Student: The target is a colicin E3-like ribonuclease domain-containing protein: MEKSERNWREVPFKDYPVVEFLALHRTNHRWKKEWIHTDKKKRRYYHKDPLHGEVEVYDKNGYHIGVLTPQGDHHPTKGKVEGRTINI

The starting binder is a nanobody, numbered sequentially rather than by an antibody scheme: QLQLVESGGGLVQAGGSLRLSCTASGSYETMGWFRQGPGKEREFVASITKRKGNIYYVDSVKGRFTISRDNAKNTLYLQMNSLKSEDTAVYYCAAELLDQDDGELHWGKGTRVTVSS

Structure prediction before any mutation:
């Protein structure tokens, strides 16, 4: 059975289900052309992977901690990238 | 360990109402509902925070669905009114993990809602 009918690369990040669920808001920081988002308590930082339509997740200090699907599931094959950071 | 158990799904005619419940065994900040219609990916429906009770809805359910939370019972509700055939889906309770994880959501087993015309 087909599980995906959307091309998440083309969907605005604000419309990703996990972004809506967590009520993430845009910060004034970017990773390349992608705006970085965070929750009200700034517990984690998030941006879109525009090539694959996925969610890159960083801890409060900007260190990469994982990859989520647009729905907020753990990514089946991608995970934490040691040493990868963002400016926040 | 967080466990989420949904109930309240069923068959209802268009224009009707259903109330879904989700009982949680753990502690978390945000809980809410997603749904998955036939042949579609899960989509966000509604969420509510624990401390301040901030509430968010997808546009397609605003004015028809009401999310609420009874913190004493650790139970989340979704009152669904004026149901339409496009609301037919498996409804999943979801919660934000707060520990050292990558922010992945935790899911219940789902409860089926069928809206007939």
């Amino acid at each position: 059975m087909e599980k995906s009918e959307r091309n998440w690369r083309e969907v605005p990040f604000k419309d990703y289900p996990v972004v809506e669920f967590l009520a993430l808001h845009r910060t004034n920081h970017r990773w390349k052309k992608e705006w970085i988002h965070t929750d009200k308590k700034k517990r984690r930082y998030y941006h879109k992977d525009p090539l694959h339509g996925e969610v890159e997740v960083y801890d409060k200090n900007g260190y990469h901690i994982g990859v989520l699907t647009p729905q907020g599931d753990h990514h089946p094959t991608k995970g934490k990238v040691e040493g990868r950071t963002i400016n926040i | 360990q967080l466990q989420l158990v949904e109930s309240g799904g069923g068959l209802v005619q268009a224009g009707g109402s259903l109330r879904l419940s989700c009982t949680a065994s753990g502690s978390y900040e945000t809980m809410g509902w997603f749904r998955q219609g036939p042949g579609k990916e899960r989509e966000f429906v509604a969420s509510i925070t624990k401390r301040k009770g901030n509430i968010y809805y997808v546009d397609s359910v605003k004015g028809r669905f009401t999310i609420s939370r009874d913190n004493a019972k650790n139970t989340l509700y979704l009152q669904m009114n004026s149901l339409k055939s496009e609301d037919t889906a498996v409804y999943y309770c979801a919660a934000e993990l707060l520990d050292q994880d990558d922010g992945e959501l935790h899911w219940g087993k789902g409860t089926r809602v069928t809206v007939s015309s």

What does the site look like?

Tutor: It centres on the target's helical F21, surrounded by binder T30, F34, F44, S47, A94 and L105. Binder L105 also pairs backbones with target loop residue G72, while binder E96 forms salt bridges with target R43 and R44. All structures and outcomes here come from computation, not measurement.

Student: What do the binder substitutions R51G+A94H do?

Tutor: They give a far poorer predicted binder, with no reliable pose. R51G removes a positive charge near target K41, while A94H enlarges a residue lying against target F21. Crowding is plausible, but neither substitution is isolated.

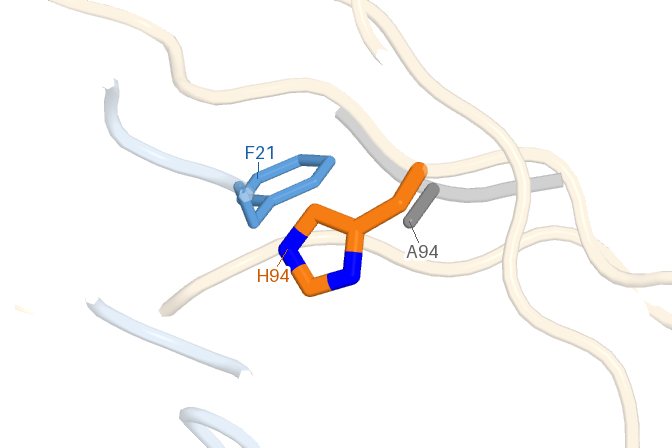
A94H beside target F21, with the old side chain gray, the new one orange and the target blue. In every panel, a dashed line is a polar contact in that particular model; the description keeps to bonds found in a majority of the models.

Student: And E29D+E96Y?

Tutor: Predicted binding falls sharply from the start. The binder sits differently, with its Y96 against target L68, whereas E96 reaches target L22, R43 and R44. Binder position 29 loses only a faint contact. Either substitution could cause the shift.

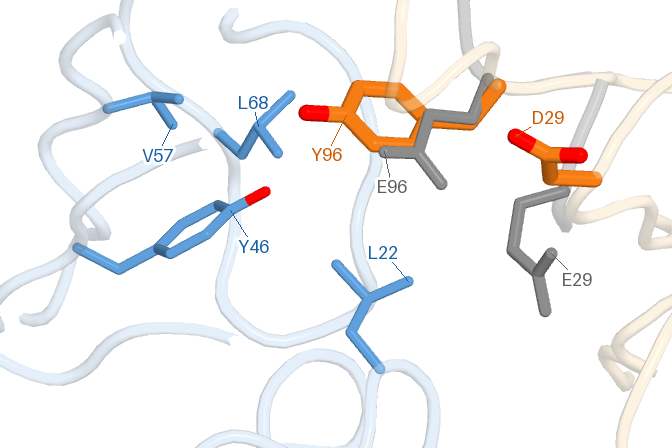
E96Y+E29D near target L22, Y46 and L68, with the old binder laid onto the new pose.

Student: What about Y56S+L105Y?

Tutor: This is also a much poorer predicted binder. Originally, binder Y56 rests on target A23, and binder L105 fits among target V18, F21 and G72. Tyrosine may be too bulky there, but no dependable pose shows this.

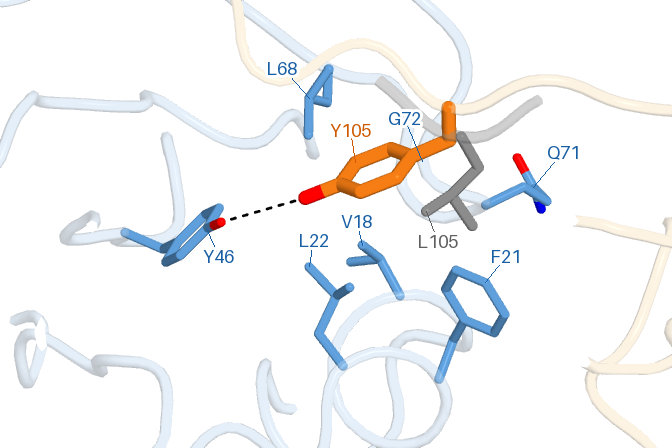
L105Y among target V18, F21 and G72.

Student: How does S47R+N54Y+L98V+D102N fare?

Tutor: Predicted binding is about unchanged, so the start remains the best design so far. Binder R47 adds a hydrogen bond to target E20's backbone, and binder V98's backbone bonds to target R44. Losses, including binder D102's bond to target H74, may offset these gains.

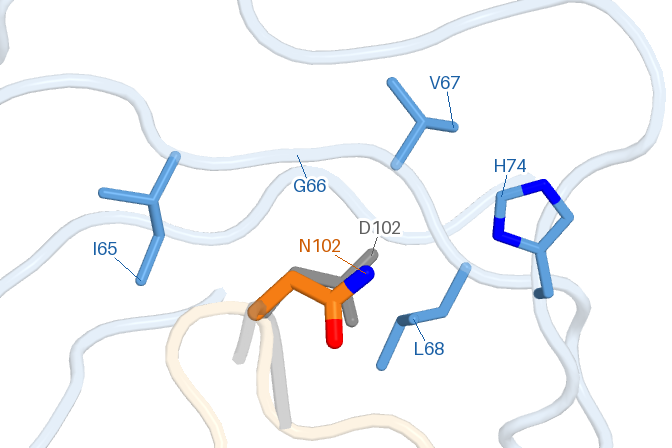
D102N near target I65, L68 and H74.

Student: And D99R+D102E+G103N+L105P?

Tutor: These are predicted to diminish binding greatly, and no trustworthy pose emerges. Proline lacks an amide hydrogen and constrains the backbone, so it could disrupt binder position 105's pairing with target G72. The other substitutions may contribute too.

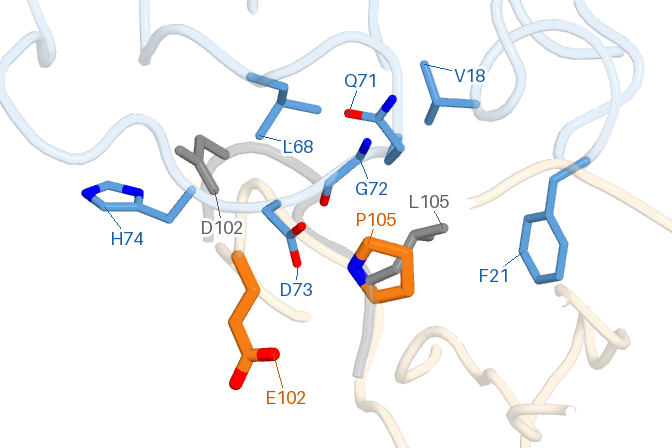
L105P+D102E near target F21, G72 and H74, with the variant laid onto the earlier pose.

Student: What happens with Y56R+G103V?

Tutor: It is a better predicted binder and becomes the best design so far. Where glycine offers no side chain, binder V103 fills a hydrophobic patch on the target's strands, formed by V57, I65 and L68. Binder R56 keeps contact with target A23 and bonds to target E20's backbone. Burying that patch probably helps, though the credit cannot be divided.

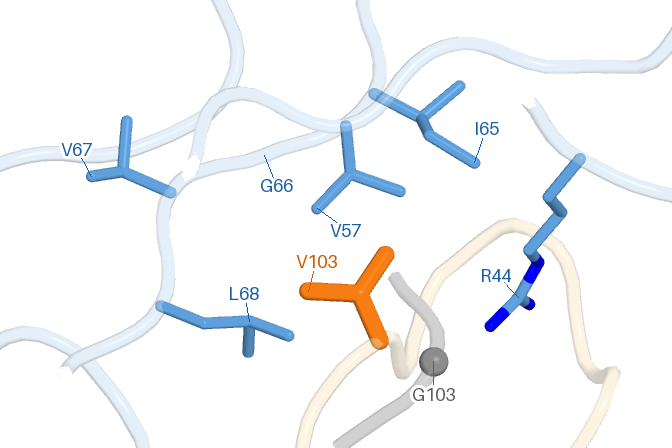
G103V beside target V57, I65 and L68.

Student: Building on that, E29N+E104G?

Tutor: The pair is predicted to boost binding, and both carry forward. Binder E104 lies against target D73 and H74, whereas glycine only grazes that loop. Binder N29 brushes target R43, and binder V103 gains contact with target R44. Glycine may let the binder's loop settle, but the contacts explain little.

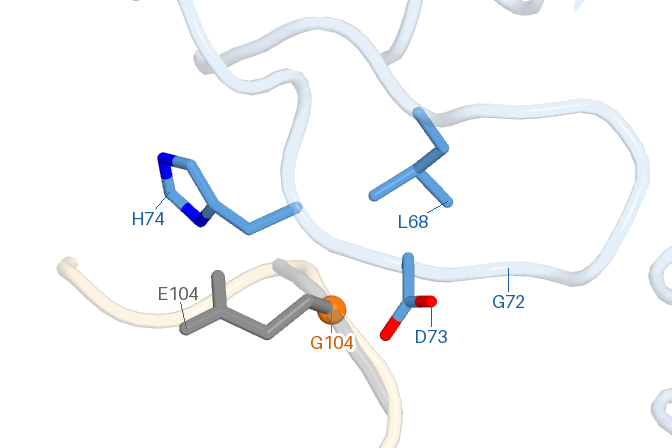
E104G near target G72, D73 and H74.

Student: What about D102Y+L105T?

Tutor: Predicted binding drops, although binder Y102 gains contact with target H74. Binder T105 keeps the backbone pairing with target G72 but replaces leucine's packing there with another hydrogen bond. More hydrogen bonds need not mean a better design.

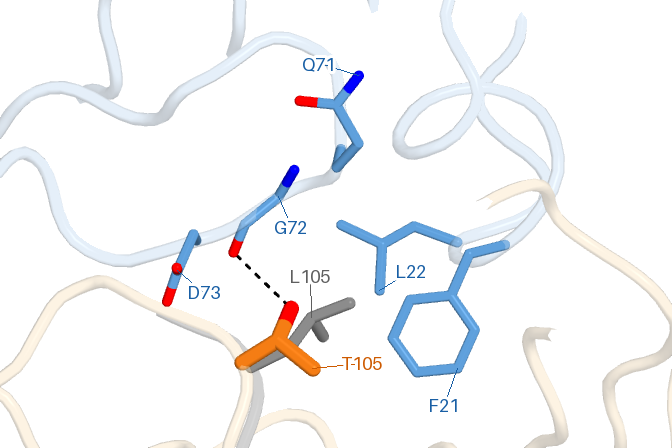
L105T beside target F21 and G72.

Student: And T30V+D99E?

Tutor: The prediction hardly moves, so neither is kept. Binder V30 touches target L22 as well as F21, while D99E loses a backbone bond to target R44. The effects may cancel, or both be small.

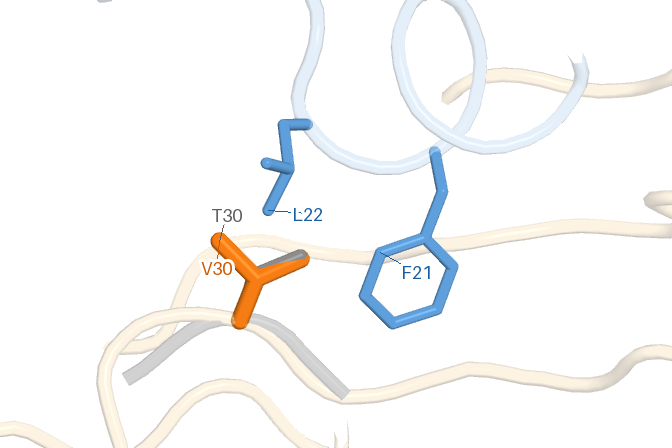
T30V beside target F21 and L22.

Student: How about K52E+L105T?

Tutor: That makes a poorer predicted binder. Binder E52 reaches target K40, where lysine has no lasting contact, and binder T105 again trades packing for a hydrogen bond at target G72. Suspicion falls on the recurring threonine.

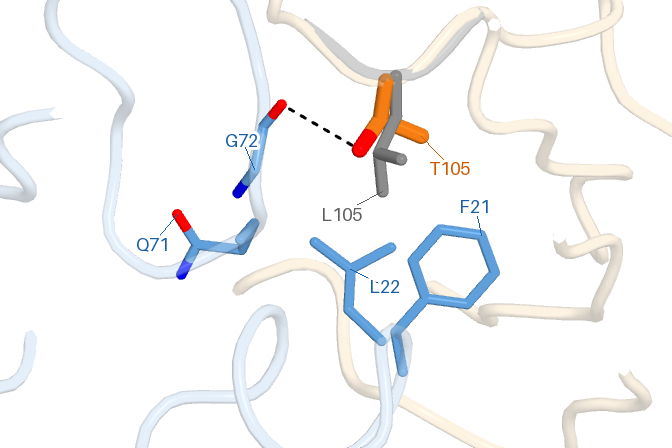
L105T near target F21, Q71 and G72.

Student: And K52E+D102Y?

Tutor: Predicted binding stays level, and the pair is not kept. Binder E52 only skims target K41, while binder Y102 rests on target H74. Since these are tolerated together, L105T probably explains why each fares worse alongside it.

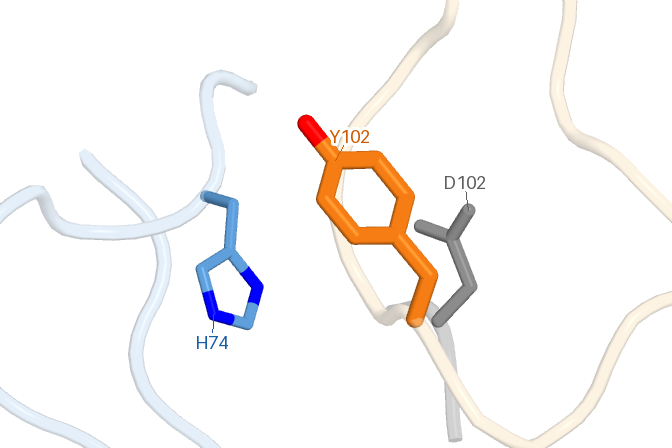
D102Y beside target H74.

Student: What does T30V+L105T do?

Tutor: It is predicted to diminish binding. Binder V30 again reaches target L22, but binder T105 here loses its packing against target F21 and G72. A short, polar side chain seems a poor replacement for leucine beside an aromatic ring.

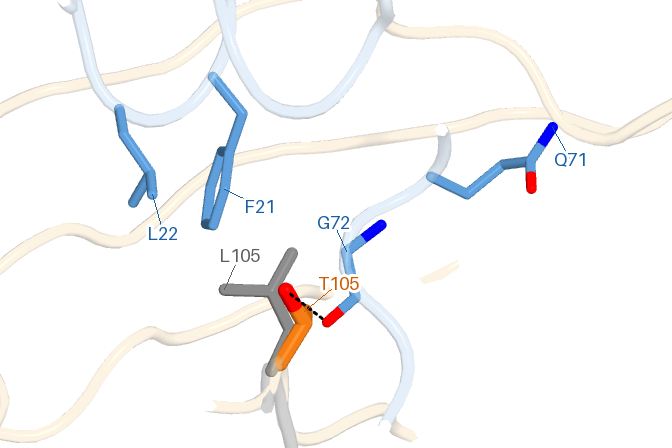
L105T near target F21, L22 and G72.

Student: And S47K+A95V+V103A+L105V?

Tutor: This is a far poorer predicted binder, despite new salt bridges from binder K47 and R56 to target E20. Binder A103 no longer reaches target V57, I65 or L68, while binder V95 and V105 keep their predecessors' partners. Uncovering the hydrophobic patch is a likely cause, though not an isolated one.

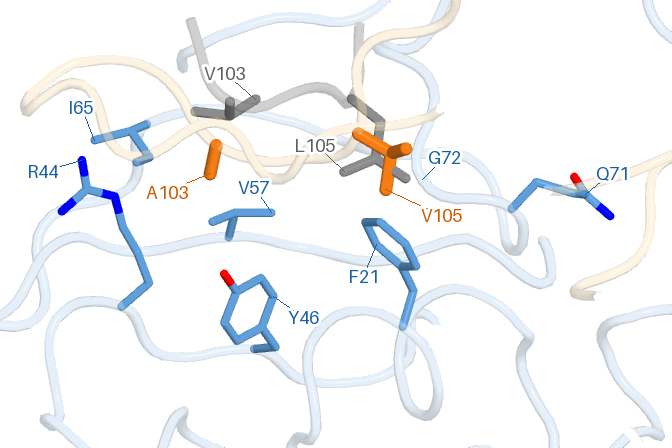
V103A+L105V near target F21, V57, I65 and G72.

Student: What about N29R+E96D+D102S+V103Q?

Tutor: Binding is predicted to weaken. Polar Q103 on the binder retains only target I65 from the patch, and binder R29 brings a like charge to target R43. Binder D96 moves its salt bridge from target R43 to R44. Lost packing and repulsion may both matter.

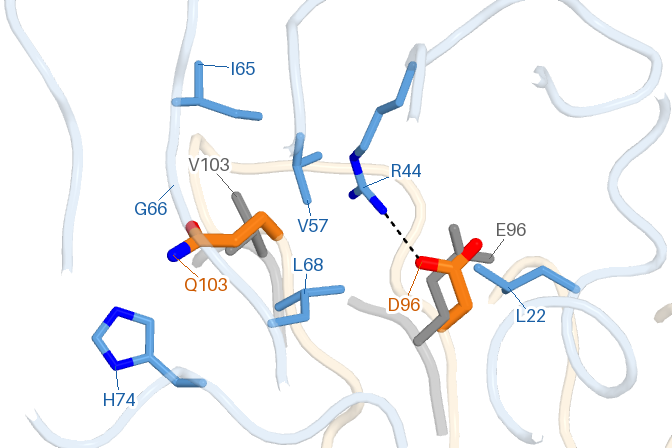
V103Q+E96D near target R44, V57, I65 and L68.

Student: And N29Q+D99E?

Tutor: Predicted binding is essentially the same, so neither carries forward. Binder Q29 gains a hydrogen bond to target R43 as binder E96 loses its salt bridge there, perhaps an even exchange. This time binder E99 preserves the backbone bond to target R44.

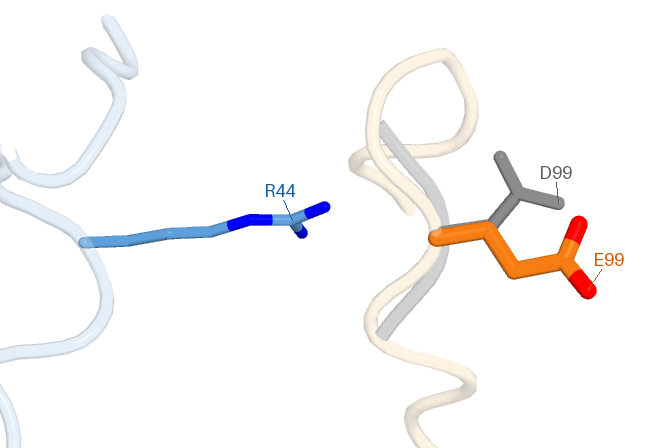
D99E beside target R44.

Student: How does R56Y+E96F+G104S+L105I do?

Tutor: It is predicted to diminish binding greatly. Binder F96 contacts target F21 and L22 but cannot form the salt bridge, and binder Y56 loses the bond to target E20. Binder S104 bonds to target H74, and binder I105 keeps leucine's partners with a different shape. No single cause stands out.

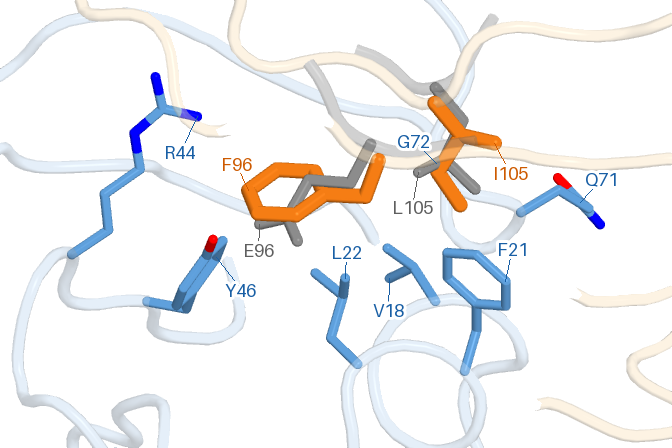
L105I+E96F near target F21, L22, Y46 and G72.

Student: What about Y28T+T30V+E96Y+D102Y?

Tutor: This is a better predicted binder, now the best design so far. Binder Y96 gives up the salt bridge to target R43, keeps contact with target L22 and hydrogen-bonds to target R44 and Y46. A ring tipped with a hydroxyl plausibly suits this mixed surface. Binder V30 adds target L22, binder Y102 meets target H74, and binder T28 makes no lasting contact.

E96Y also appears in the far poorer E29D design, in another pose, so its value seems to depend on the surrounding sequence.

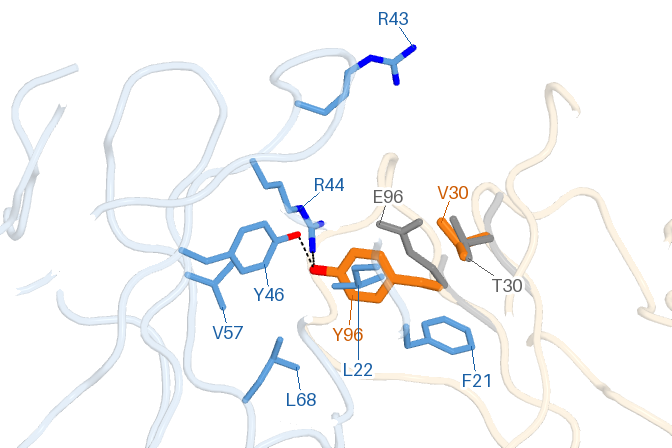
E96Y+T30V near target F21, L22, R44 and Y46.

Student: From there, V30Y+N54Q?

Tutor: Predicted binding holds steady, and neither is kept. Binder Y30 retains valine's contacts with target F21 and L22, adding a bond to the latter's backbone. Binder Q54 just brushes target A23 and K40. Position 30 apparently has room for a ring, without clear benefit.

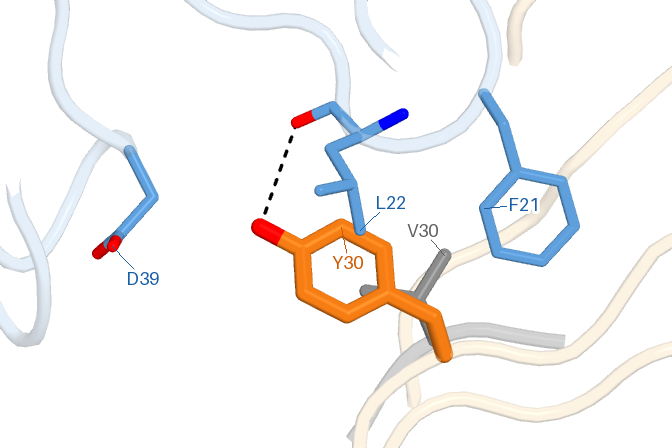
V30Y near target F21, L22 and D39.

Student: And Y96L+L105N?

Tutor: The result is a poorer predicted binder. Binder L96 still touches target L22 but loses the bonds to target R44 and Y46. Binder N105 adds a bond to target Q71's backbone, yet places a polar amide against target F21. Either could be costly.

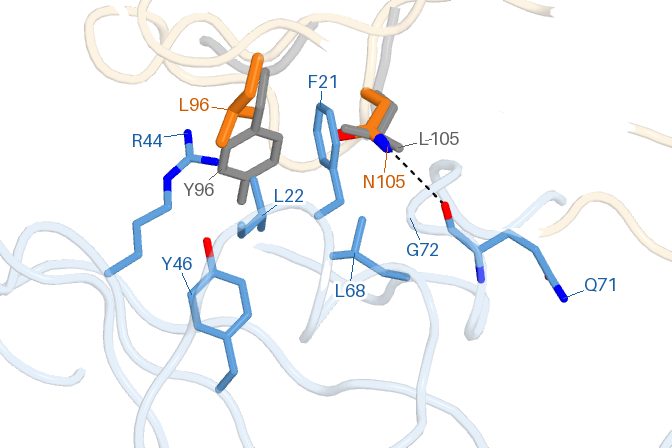
L105N+Y96L near target F21, R44, Y46 and Q71.

Student: Which design is best overall?

Tutor: The one carrying Y28T+E29N+T30V+Y56R+E96Y+D102Y+G103V+E104G, a far better predicted binder than the start: QLQLVESGGGLVQAGGSLRLSCTASGSTNVMGWFRQGPGKEREFVASITKRKGNIRYVDSVKGRFTISRDNAKNTLYLQMNSLKSEDTAVYYCAAYLLDQDYVGLHWGKGTRVTVSS

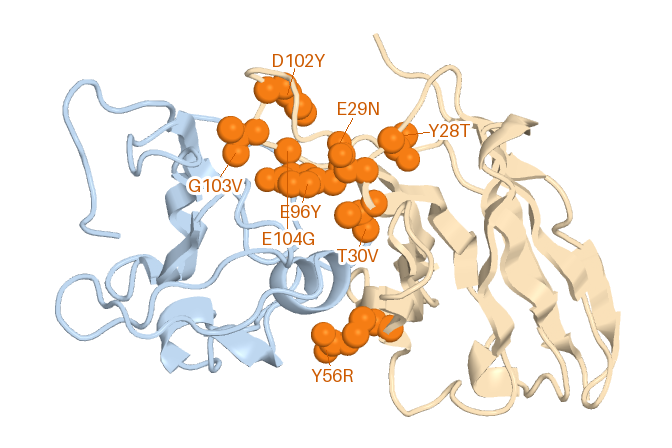
The final complex, with the target pale blue, the binder pale orange and side chains that differ from the start as orange spheres.

Student: So what does this target want from a binder?

Tutor: The predictions favor a largely nonpolar enclosure for target F21, made by binder V30, F34, F44, S47, A94 and L105. They favor valine at binder position 103 over target V57, I65 and L68, with glycine next to it at 104. In that setting, tyrosine at binder position 96 combines packing with hydrogen bonds to target R44 and Y46. These preferences are inferred from grouped substitutions.

They also favor keeping binder L105 and its backbone pairing with target G72, since every design replacing it fares worse. They discourage a small or polar residue at binder position 103, and possibly bulk at 94. Extra hydrogen bonds or salt bridges do not appear to repay the loss of central hydrophobic packing.